The target is the UPF0102 protein A3A66_01450, from the unclassified Microgenomates group.

Target sequence: MKFVSSQQLPPKKLGDQGEVAARRLLENKGYRFLTGNFRTKFGEIDLIFQDREELVFVEVKARTKSEQGLPEEAVNRYKLATIERVAEFFMREHPQLPQLGRIDVVAIEEDTGQVRHLVNVTG

Starting minibinder sequence: MASDLLDDEELLRLLKKVFGRNYRFIKRFLRRVSREVDRGKASVETLREKKDQVKRMIRKAMKENPEVKDEAKKLLKNIDKIFDEWIEEVQ

Predicted structure:
């Protein structure tokens, strides 16, 4: 993150603050914000953007020191399946939007507050 | 059934090679289209639009990663064949 690299988010309040930081990061990359906290009976997606002809479904997560060194694309496969299911529902409800998508992660390092964008974590 | 055209190991291999981790969204998109064909809800016009959409994504992937150019060209041919057969079914 090139404009707020020195700012650290409080560990216990990363939910809303992390989503604000993630949204700003992605909007600065030119993604168009569509909605946040999209909830269904099957699960929730934190943020949804449009990047040209793709929808971008974003999971915002805090990383702790115990998670340092794990592959950043190693999002829990049950969580990925949930996001994919909710994403499919979202696309069907919005046929005017792109019908192709990807899952990205925005990771917030708890000890530094660093915000990182991990593109295309589905495998 | 229209979905039978998607049960092709070469198609799956090409999707994975060209789209990497995103292949599942493309696969789901194609399965959704096949269900529309089977339910009699697809038109020639919508099938042409969806074919063009998938092809634009393949061309984008090829431009972004020239190493998959040969696989992307094969995938384009496979997508043409699949959609042309679906279009023929709804006419």
């Amino acid at each position: 993150m090139k404009f707020v690299s020195s700012q650290q988010l409080p560990p216990k309040k990363l939910g809303d603050q992390g989503e604000v930081a993630a949204r700003r990061l992605l909007e600065n990359k030119g993604y168009r914000f569509l909605t946040g906290n999209f909830r269904t009976k099957f699960g929730e997606i934190d943020l949804i953007f449009q990047d040209r002809e793709e929808l971008v479904f974003v999971e915002v997560k805090a990383r702790t020191k115990s998670e340092q060194g794990l592959p950043e694309e190693a999002v829990n496969r049950y969580k990925l399946a949930t996001i994919e299911r909710v994403a499919e529902f979202f696309m069907r409800e919005h046929p005017q939007l792109p019908q192709l998508g990807r899952i990205d992660v925005v990771a917030i390092e708890e000890d530094t507050g660093q915000v990182r964008h991990l593109v295309n974590v589905t495998g | 059934m229209a979905s039978d055209l998607l049960d092709d190991e070469e198609l799956l291999r090409l999707l994975k090679k060209v789209f990497g981790r995103n292949y599942r969204f493309i696969k789901r998109f194609l399965r959704r289209v096949s269900r529309e064909v089977d339910r009699g809800k697809a038109s020639v016009e919508t099938l042409r639009e969806k074919k063009d959409q998938v092809k634009r994504m393949i061309r984008k992937a090829m431009k972004e990663n020239p190493e998959v150019k040969d696989e992307a060209k094969k995938l384009l041919k496979n997508i043409d064949k699949i959609f042309d057969e679906w279009i023929e079914e709804v006419q």

All structures and binding effects described here were predicted by a model, and none is an experimental result.

## Step 1: K60R

In helix 4 of the binder, Lys60 formed a salt bridge with the target's Glu54 and lay near its like-charged Arg52. Replacing it with arginine left predicted binding about the same, so the starting design remained the reference, the best design so far.

Arg60 bridged to target Asp51 as well as Glu54, but sat close to both Arg52 and Arg102. The added attraction and repulsion may have cancelled out.

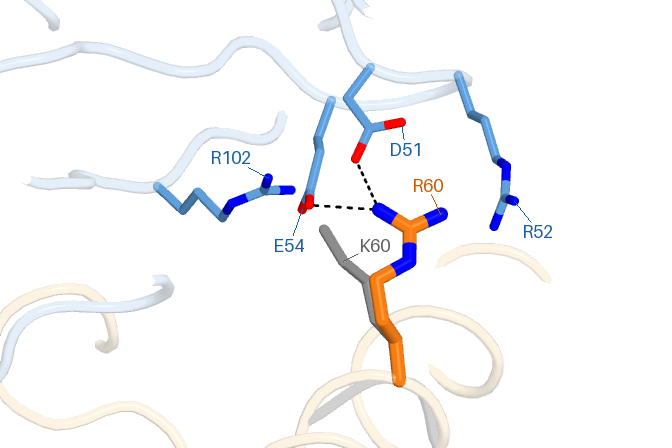
K60R near target Asp51, Arg52, Glu54 and Arg102, with the old side chain in gray, the new one in orange and target residues in blue. Here and below, any dashes link polar atoms that lie close in one sampled model; some don't hold up in repeat predictions, and the text doesn't count them.

## Step 2: E64Q

Binder Glu64, further along helix 4, had no steady contact with the target. Its replacement by glutamine came out ahead in the prediction and became the reference.

Gln64 brushed target Val119 and Asn120, while binder Arg21 gained packing against target Leu80. Glutamine keeps the size of glutamate without its charge, which may have made it easier to place at the edge of the interface.

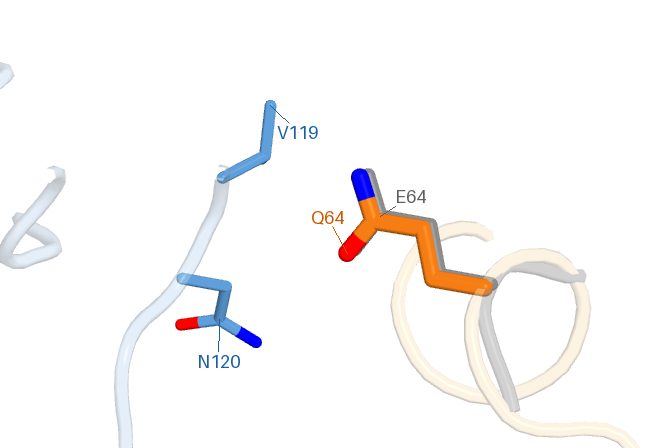
E64Q beside target Val119 and Asn120.

## Step 3: F25L and Q64L

Phe25, in binder helix 3, nestled among target Phe57, Ala87, Met91, Gly101 and Ile103, whereas binder Gln64 only grazed Val119 and Asn120 of the target. With leucine at both positions, the design was far less likely to bind, by the model, and was dropped.

The variant could not be placed reliably on the target. Leucine may have been too small to fill the aromatic ring's hydrophobic site, although the replacement at position 64 could also have contributed.

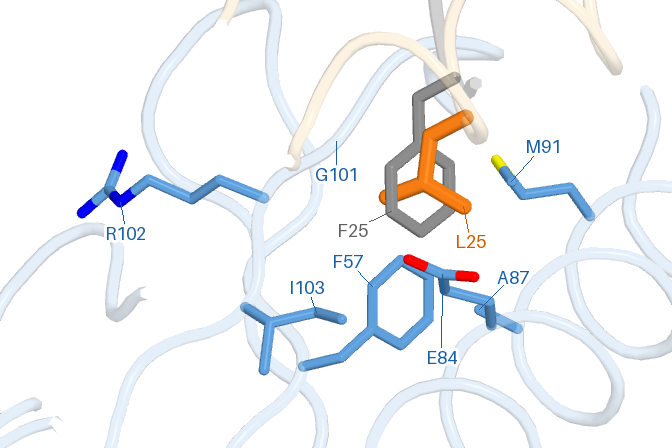
F25L among target Phe57, Ala87, Met91 and Ile103.

## Step 4: F29L, R56K and M57F

Binder Phe29, in helix 3, rested on target Gln99 and Leu100. In helix 4, Arg56 formed a salt bridge with target Glu53, and Met57 lay against target Glu54 and Leu100. The three replacements together were predicted to diminish binding sharply, and the reference stood.

No dependable pose emerged. Each replacement kept the broad chemical class of its residue, so changes in shape and reach may have mattered, but their effects could not be separated.

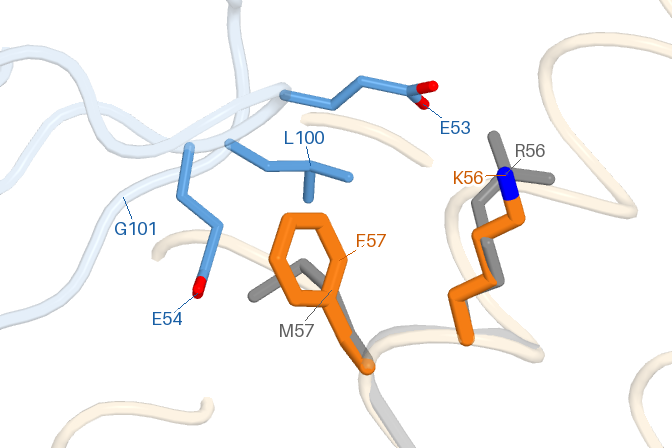
M57F and R56K laid onto the reference pose, near target Glu53, Glu54, Leu100 and Gly101.

## Step 5: D52K

This replacement reversed the charge of Asp52, a residue in binder helix 4 with no lasting target contact. The variant came out behind in the prediction and was not kept.

Lys52 made no steady contact either, so the contacts did not explain the loss.

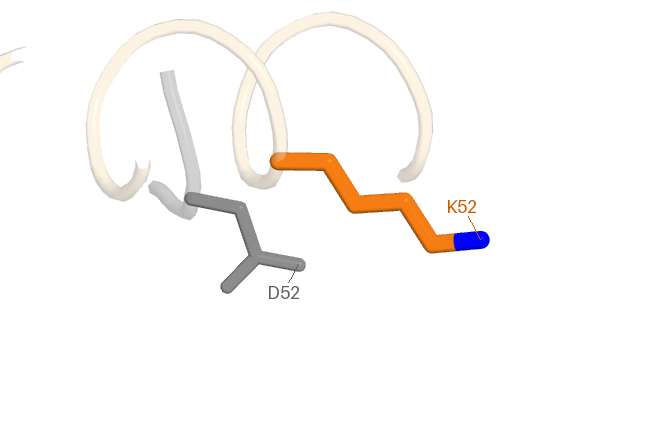
D52K on the binder, with no target residue close enough to be drawn.

## Step 6: F25R, R28A and R56Q

In the reference, binder Phe25 occupied the hydrophobic site around target Phe57, Arg28 leaned on target Glu88, and Arg56 paired with target Glu53. Replacing all three put the variant far behind in the prediction, and it was set aside.

The model found no convincing arrangement for the complex. Burying a charged arginine among nonpolar side chains would probably be costly, and the other replacements removed positive charges next to target glutamates. Any of these could have contributed.

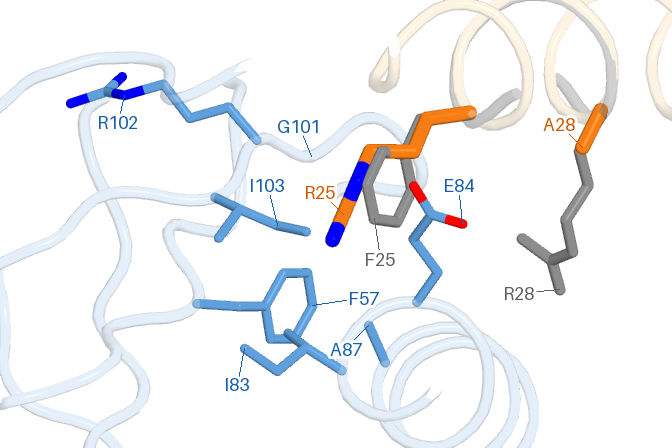
F25R and R28A laid onto the reference pose, near target Phe57, Glu84, Ala87 and Ile103.

## Step 7: N22W, Q53Y and M57R

Asn22, in the binder loop before helix 3, hydrogen-bonded to target Asn120 and the backbone of Val121. In helix 4, Gln53 lightly touched target Glu53 and Leu100, and Met57 packed against target Glu54 and Leu100. By the model, the replacements made binding much less likely, so none was carried forward.

The pose was too uncertain to show new contacts. All three side chains grew, which suggests crowding, and tryptophan could hardly have reproduced the hydrogen bonds of a small amide.

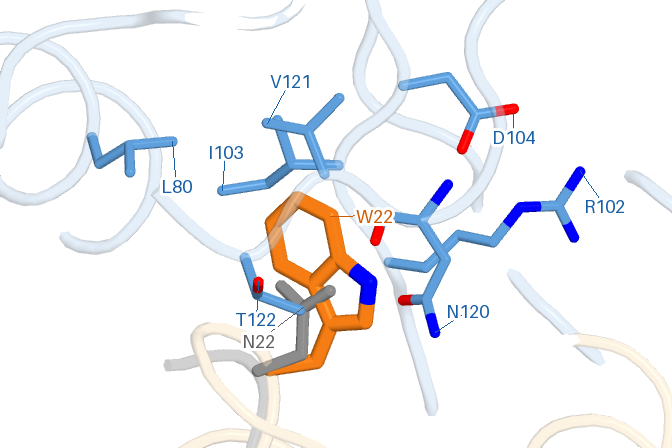
N22W laid onto the reference pose, near target Arg102, Asn120, Val121 and Thr122.

## Step 8: N22T and F29I

This step replaced binder Asn22, with its hydrogen bonds to target Asn120 and Val121, and binder Phe29, which covered target Gln99 and Leu100. The pair was predicted to diminish binding greatly, leaving the reference unchanged.

No trustworthy pose was obtained. Threonine and isoleucine both branch close to the backbone, so they may have disturbed the local shape or fallen short of the old partners.

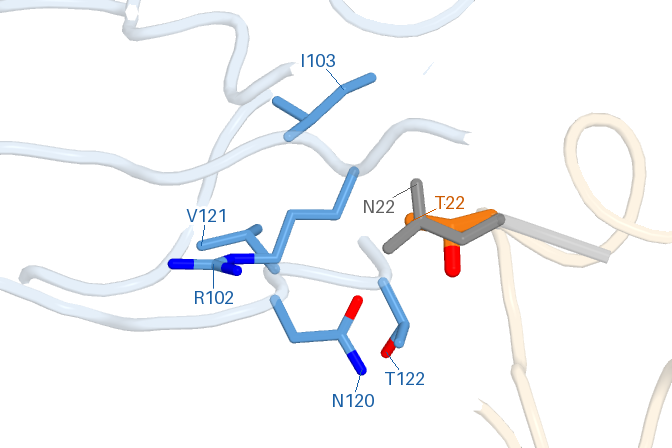
N22T laid onto the reference pose, beside target Asn120, Val121 and Thr122.

## Step 9: F25S and Q53A

Two binder side chains were shortened: Phe25, which sat against target Phe57, Met91 and their neighbours, and Gln53, which skimmed target Glu53 and Leu100. The result fell far behind the reference in the prediction and was discarded.

The model could not settle on a binding position. Small, polar serine would leave the hydrophobic site largely empty, which seems the likelier cause given how little Gln53 touched.

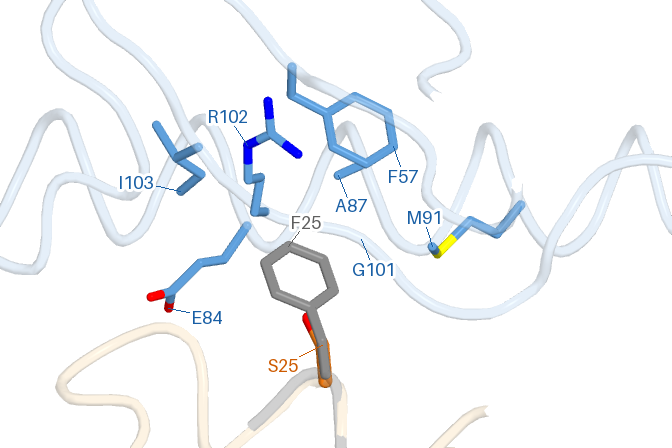
F25S laid onto the reference pose, facing target Phe57, Ala87, Met91 and Ile103.

## Step 10: R32L and M57Q

Arg32, in binder helix 3, hydrogen-bonded to target Gln99, while binder Met57 lay on target Glu54 and Leu100. Together these replacements were predicted to boost binding strongly, and the variant became the reference.

Leu32 only just reached Gln99, Gln57 kept methionine's packing partners, and binder Arg28 gained contact with target Met91. Leucine favors helices and removed a positive charge near target Arg92, while glutamine may have suited the partly polar surface around Glu54. The modest contact changes did not fully explain so large a gain, and neither replacement was tested alone.

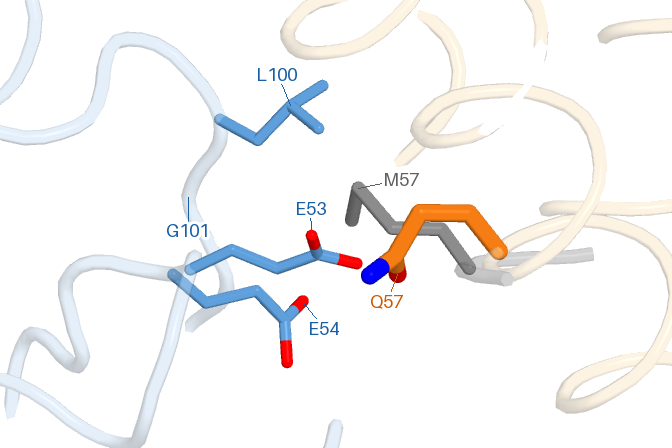
M57Q beside target Glu53, Glu54, Leu100 and Gly101.

## Step 11: N22G, F25I and F29N

Binder Asn22 now hydrogen-bonded to target Asn120, Phe25 still filled the site around target Phe57, and Phe29 lay over target Gln99 and Leu100. With all three replaced, the design came out far behind in the prediction and went no further.

Its placement on the target was uncertain. Losing both aromatic rings probably removed much of the hydrophobic packing, and glycine may also have loosened the loop.

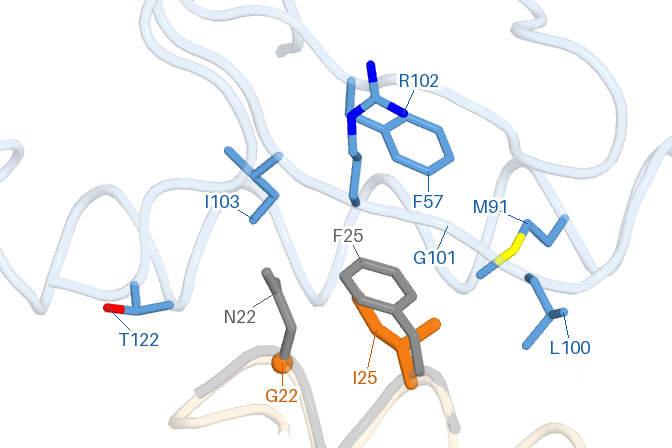
F25I and N22G laid onto the reference pose, near target Phe57, Met91, Ile103 and Thr122.

## Step 12: R21V

Arg21, in the binder loop, packed against target Leu80, Glu84 and Thr122 and formed a salt bridge with Glu84. Valine came out about level in the prediction, so the reference kept arginine.

Val21 retained the packing on Leu80 and Thr122, and its backbone hydrogen-bonded to that of Thr122. Elsewhere, binder Asn22 and Gln64 gained hydrogen bonds, and Phe25 reached target Glu84. These additions may have made up for the lost salt bridge.

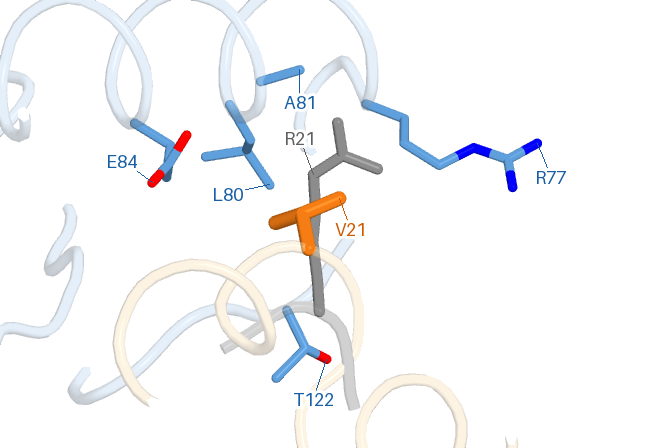
R21V near target Arg77, Leu80, Ala81, Glu84 and Thr122.

## Step 13: R21V, E49R and K60R

Binder Arg21 still touched target Leu80, Glu84 and Thr122. In helix 4, Glu49 had no steady partner on the target, and Lys60 bridged to target Glu54 near Arg102. This combination was more likely to bind, by the model, and all three replacements entered the reference.

Arg49 formed a salt bridge with target Glu53, while binder Arg56 lost its own. Val21 packed against target Leu80 and Ala81, and Arg60 kept the Glu54 bridge while reaching target Asn120. Since R21V and K60R had each changed little alone, the charge reversal beside an acidic patch is a plausible contributor, but the three may have worked jointly.

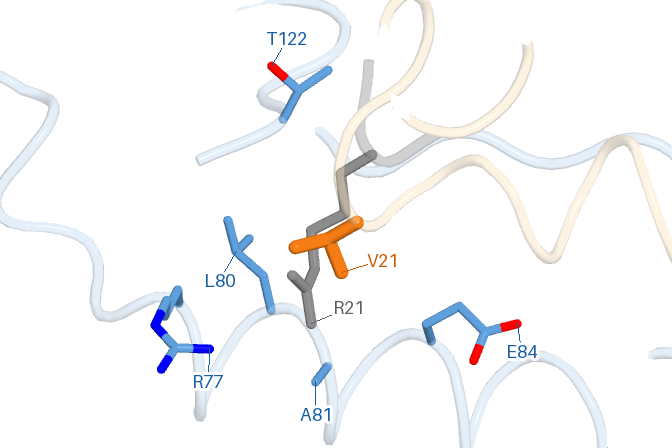
R21V in the combined variant, near target Leu80, Ala81, Glu84 and Thr122.

## Step 14: D52K

Binder Asp52, still without a steady target contact, was again replaced by lysine. This time predicted binding was essentially unchanged, and the reference was retained.

Lys52 again found no partner on the target. The contacts did not explain the difference from step 5, which suggests that a replacement's effect can depend on the surrounding sequence.

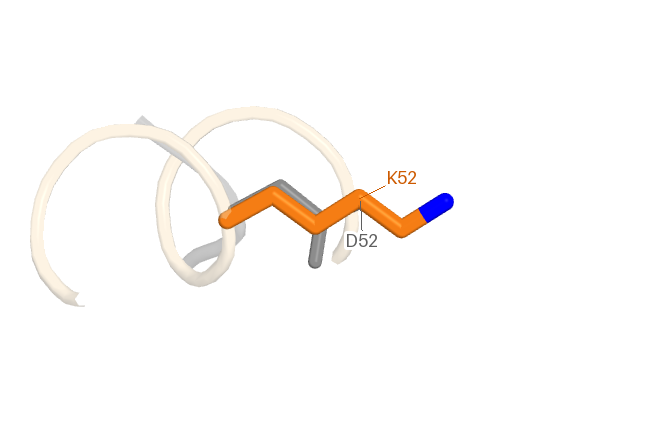
D52K in binder helix 4, with no target residue near enough to show.

## Step 15: V33S, Q53A and Q57M

Val33, in binder helix 3, had no persistent target contact. Binder Gln53 grazed target Glu53 and Leu100, and Gln57 hydrogen-bonded to target Glu54 while resting on Leu100. The variant finished roughly even with the reference in the prediction and was not adopted.

Ser33 made no steady contact, Ala53 packed against Glu53, and Met57 lay on Glu54 and Leu100. Binder Arg56 also came up against the like-charged target Arg52. Methionine was tolerated in this setting, which cautions against crediting the gain in step 10 to Gln57 alone.

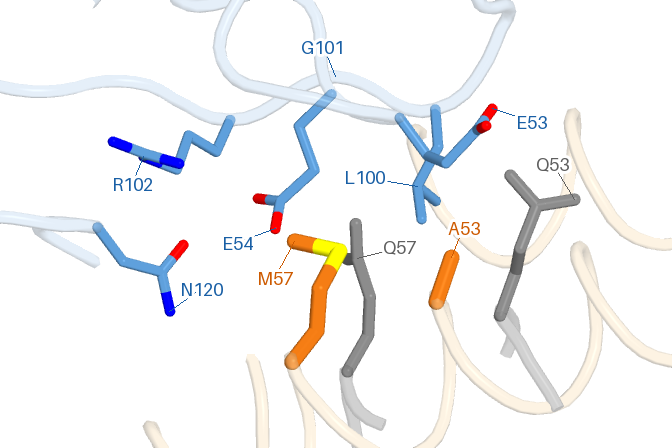
Q57M and Q53A near target Glu53, Glu54, Leu100 and Gly101.

## Step 16: F19E

Phe19, in the binder loop, made only glancing contact with target Thr122. Glutamate in its place was predicted to boost binding, and this design became the reference.

Glu19 itself merely brushed target Gly123, but nearby contacts shifted. The backbone of binder Gly20 gained a hydrogen bond to target Asn120, and target Glu84 gained a hydrogen bond from binder Asn22 and a salt bridge from Arg24. Binder Val21 and Asn22 lost their respective contacts with target Leu80 and Val121. The benefit may therefore have come indirectly, from a repositioned loop.

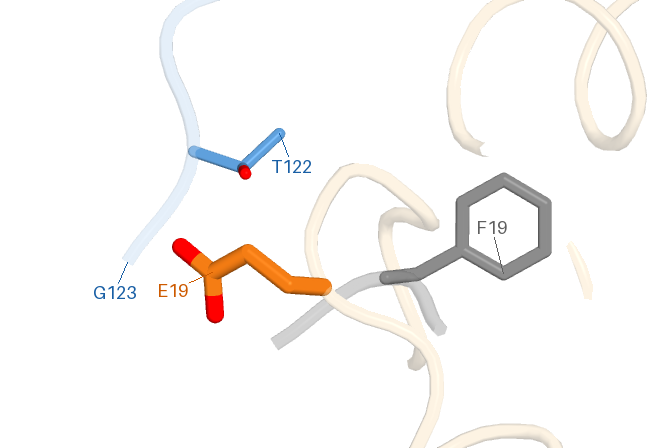
F19E beside target Thr122 and Gly123.

## Step 17: F29L

Binder Phe29, still lying against target Gln99 and Leu100, was replaced by leucine with no other change. The variant was less likely to bind, by the model, so phenylalanine stayed.

Leu29 touched the same residues, but binder Gln53 lost a hydrogen bond to the backbone of target Glu53. A broad, flat ring probably covered this surface better, a reading consistent with every earlier variant at position 29.

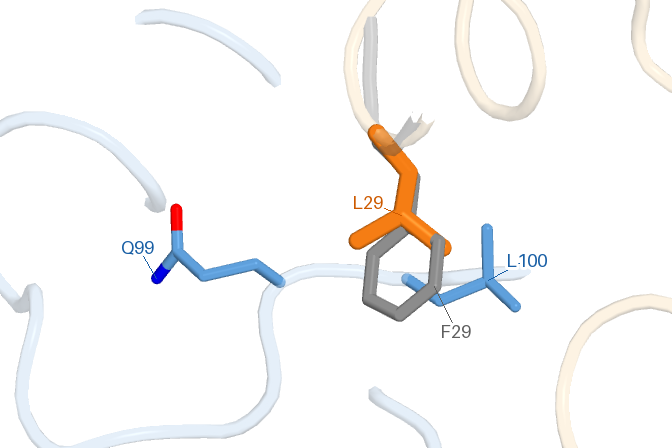
F29L against target Gln99 and Leu100.

## The final design and what the target wants

The best design overall came from step 16 and finished far ahead of the start in the prediction. It carried F19E, R21V, R32L, E49R, M57Q, K60R and E64Q.

Final sequence: MASDLLDDEELLRLLKKVEGVNYRFIKRFLRLVSREVDRGKASVETLRRKKDQVKRQIRRAMKQNPEVKDEAKKLLKNIDKIFDEWIEEVQ

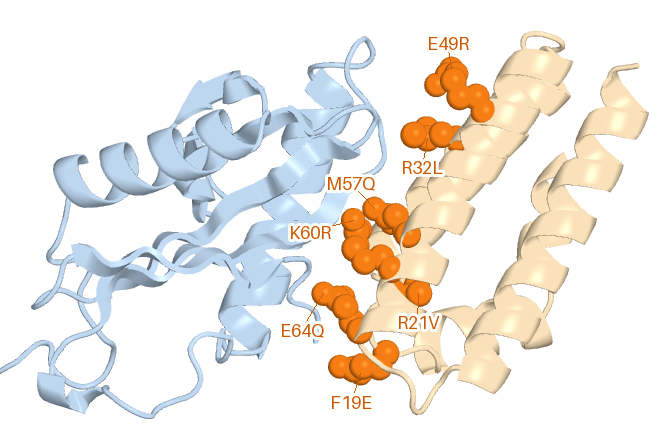
The whole final complex, with the target in pale blue, the binder in pale orange and side chains that differ from the start as orange spheres.

The predictions favored an aromatic core on binder helix 3, with Phe25 in the site formed by target Phe57, Ala87, Met91 and Ile103, and Phe29 over target Gln99 and Leu100. Every variant lacking either ring fell behind, although only position 29 was tested alone. Leucine at binder position 32 was favored together with glutamine at 57.

Around that core, the predictions favored positive side chains facing the target's glutamates: binder Arg49 and Arg56 at Glu53, Arg60 at Glu54, and Arg24 at Glu84 and Glu88. Neutral amides at binder positions 22, 53, 57 and 64 supplied hydrogen bonds, though 53 and 57 tolerated alternatives. In the loop, glutamate was preferred to phenylalanine at 19, and valine sufficed at 21.

By the model, the changes to avoid were shrinking either aromatic residue or making it polar and, less certainly, replacing Asn22, which was only altered alongside other residues. Extra positive charge without an acidic partner on the target, as at binder position 52, brought no predicted benefit.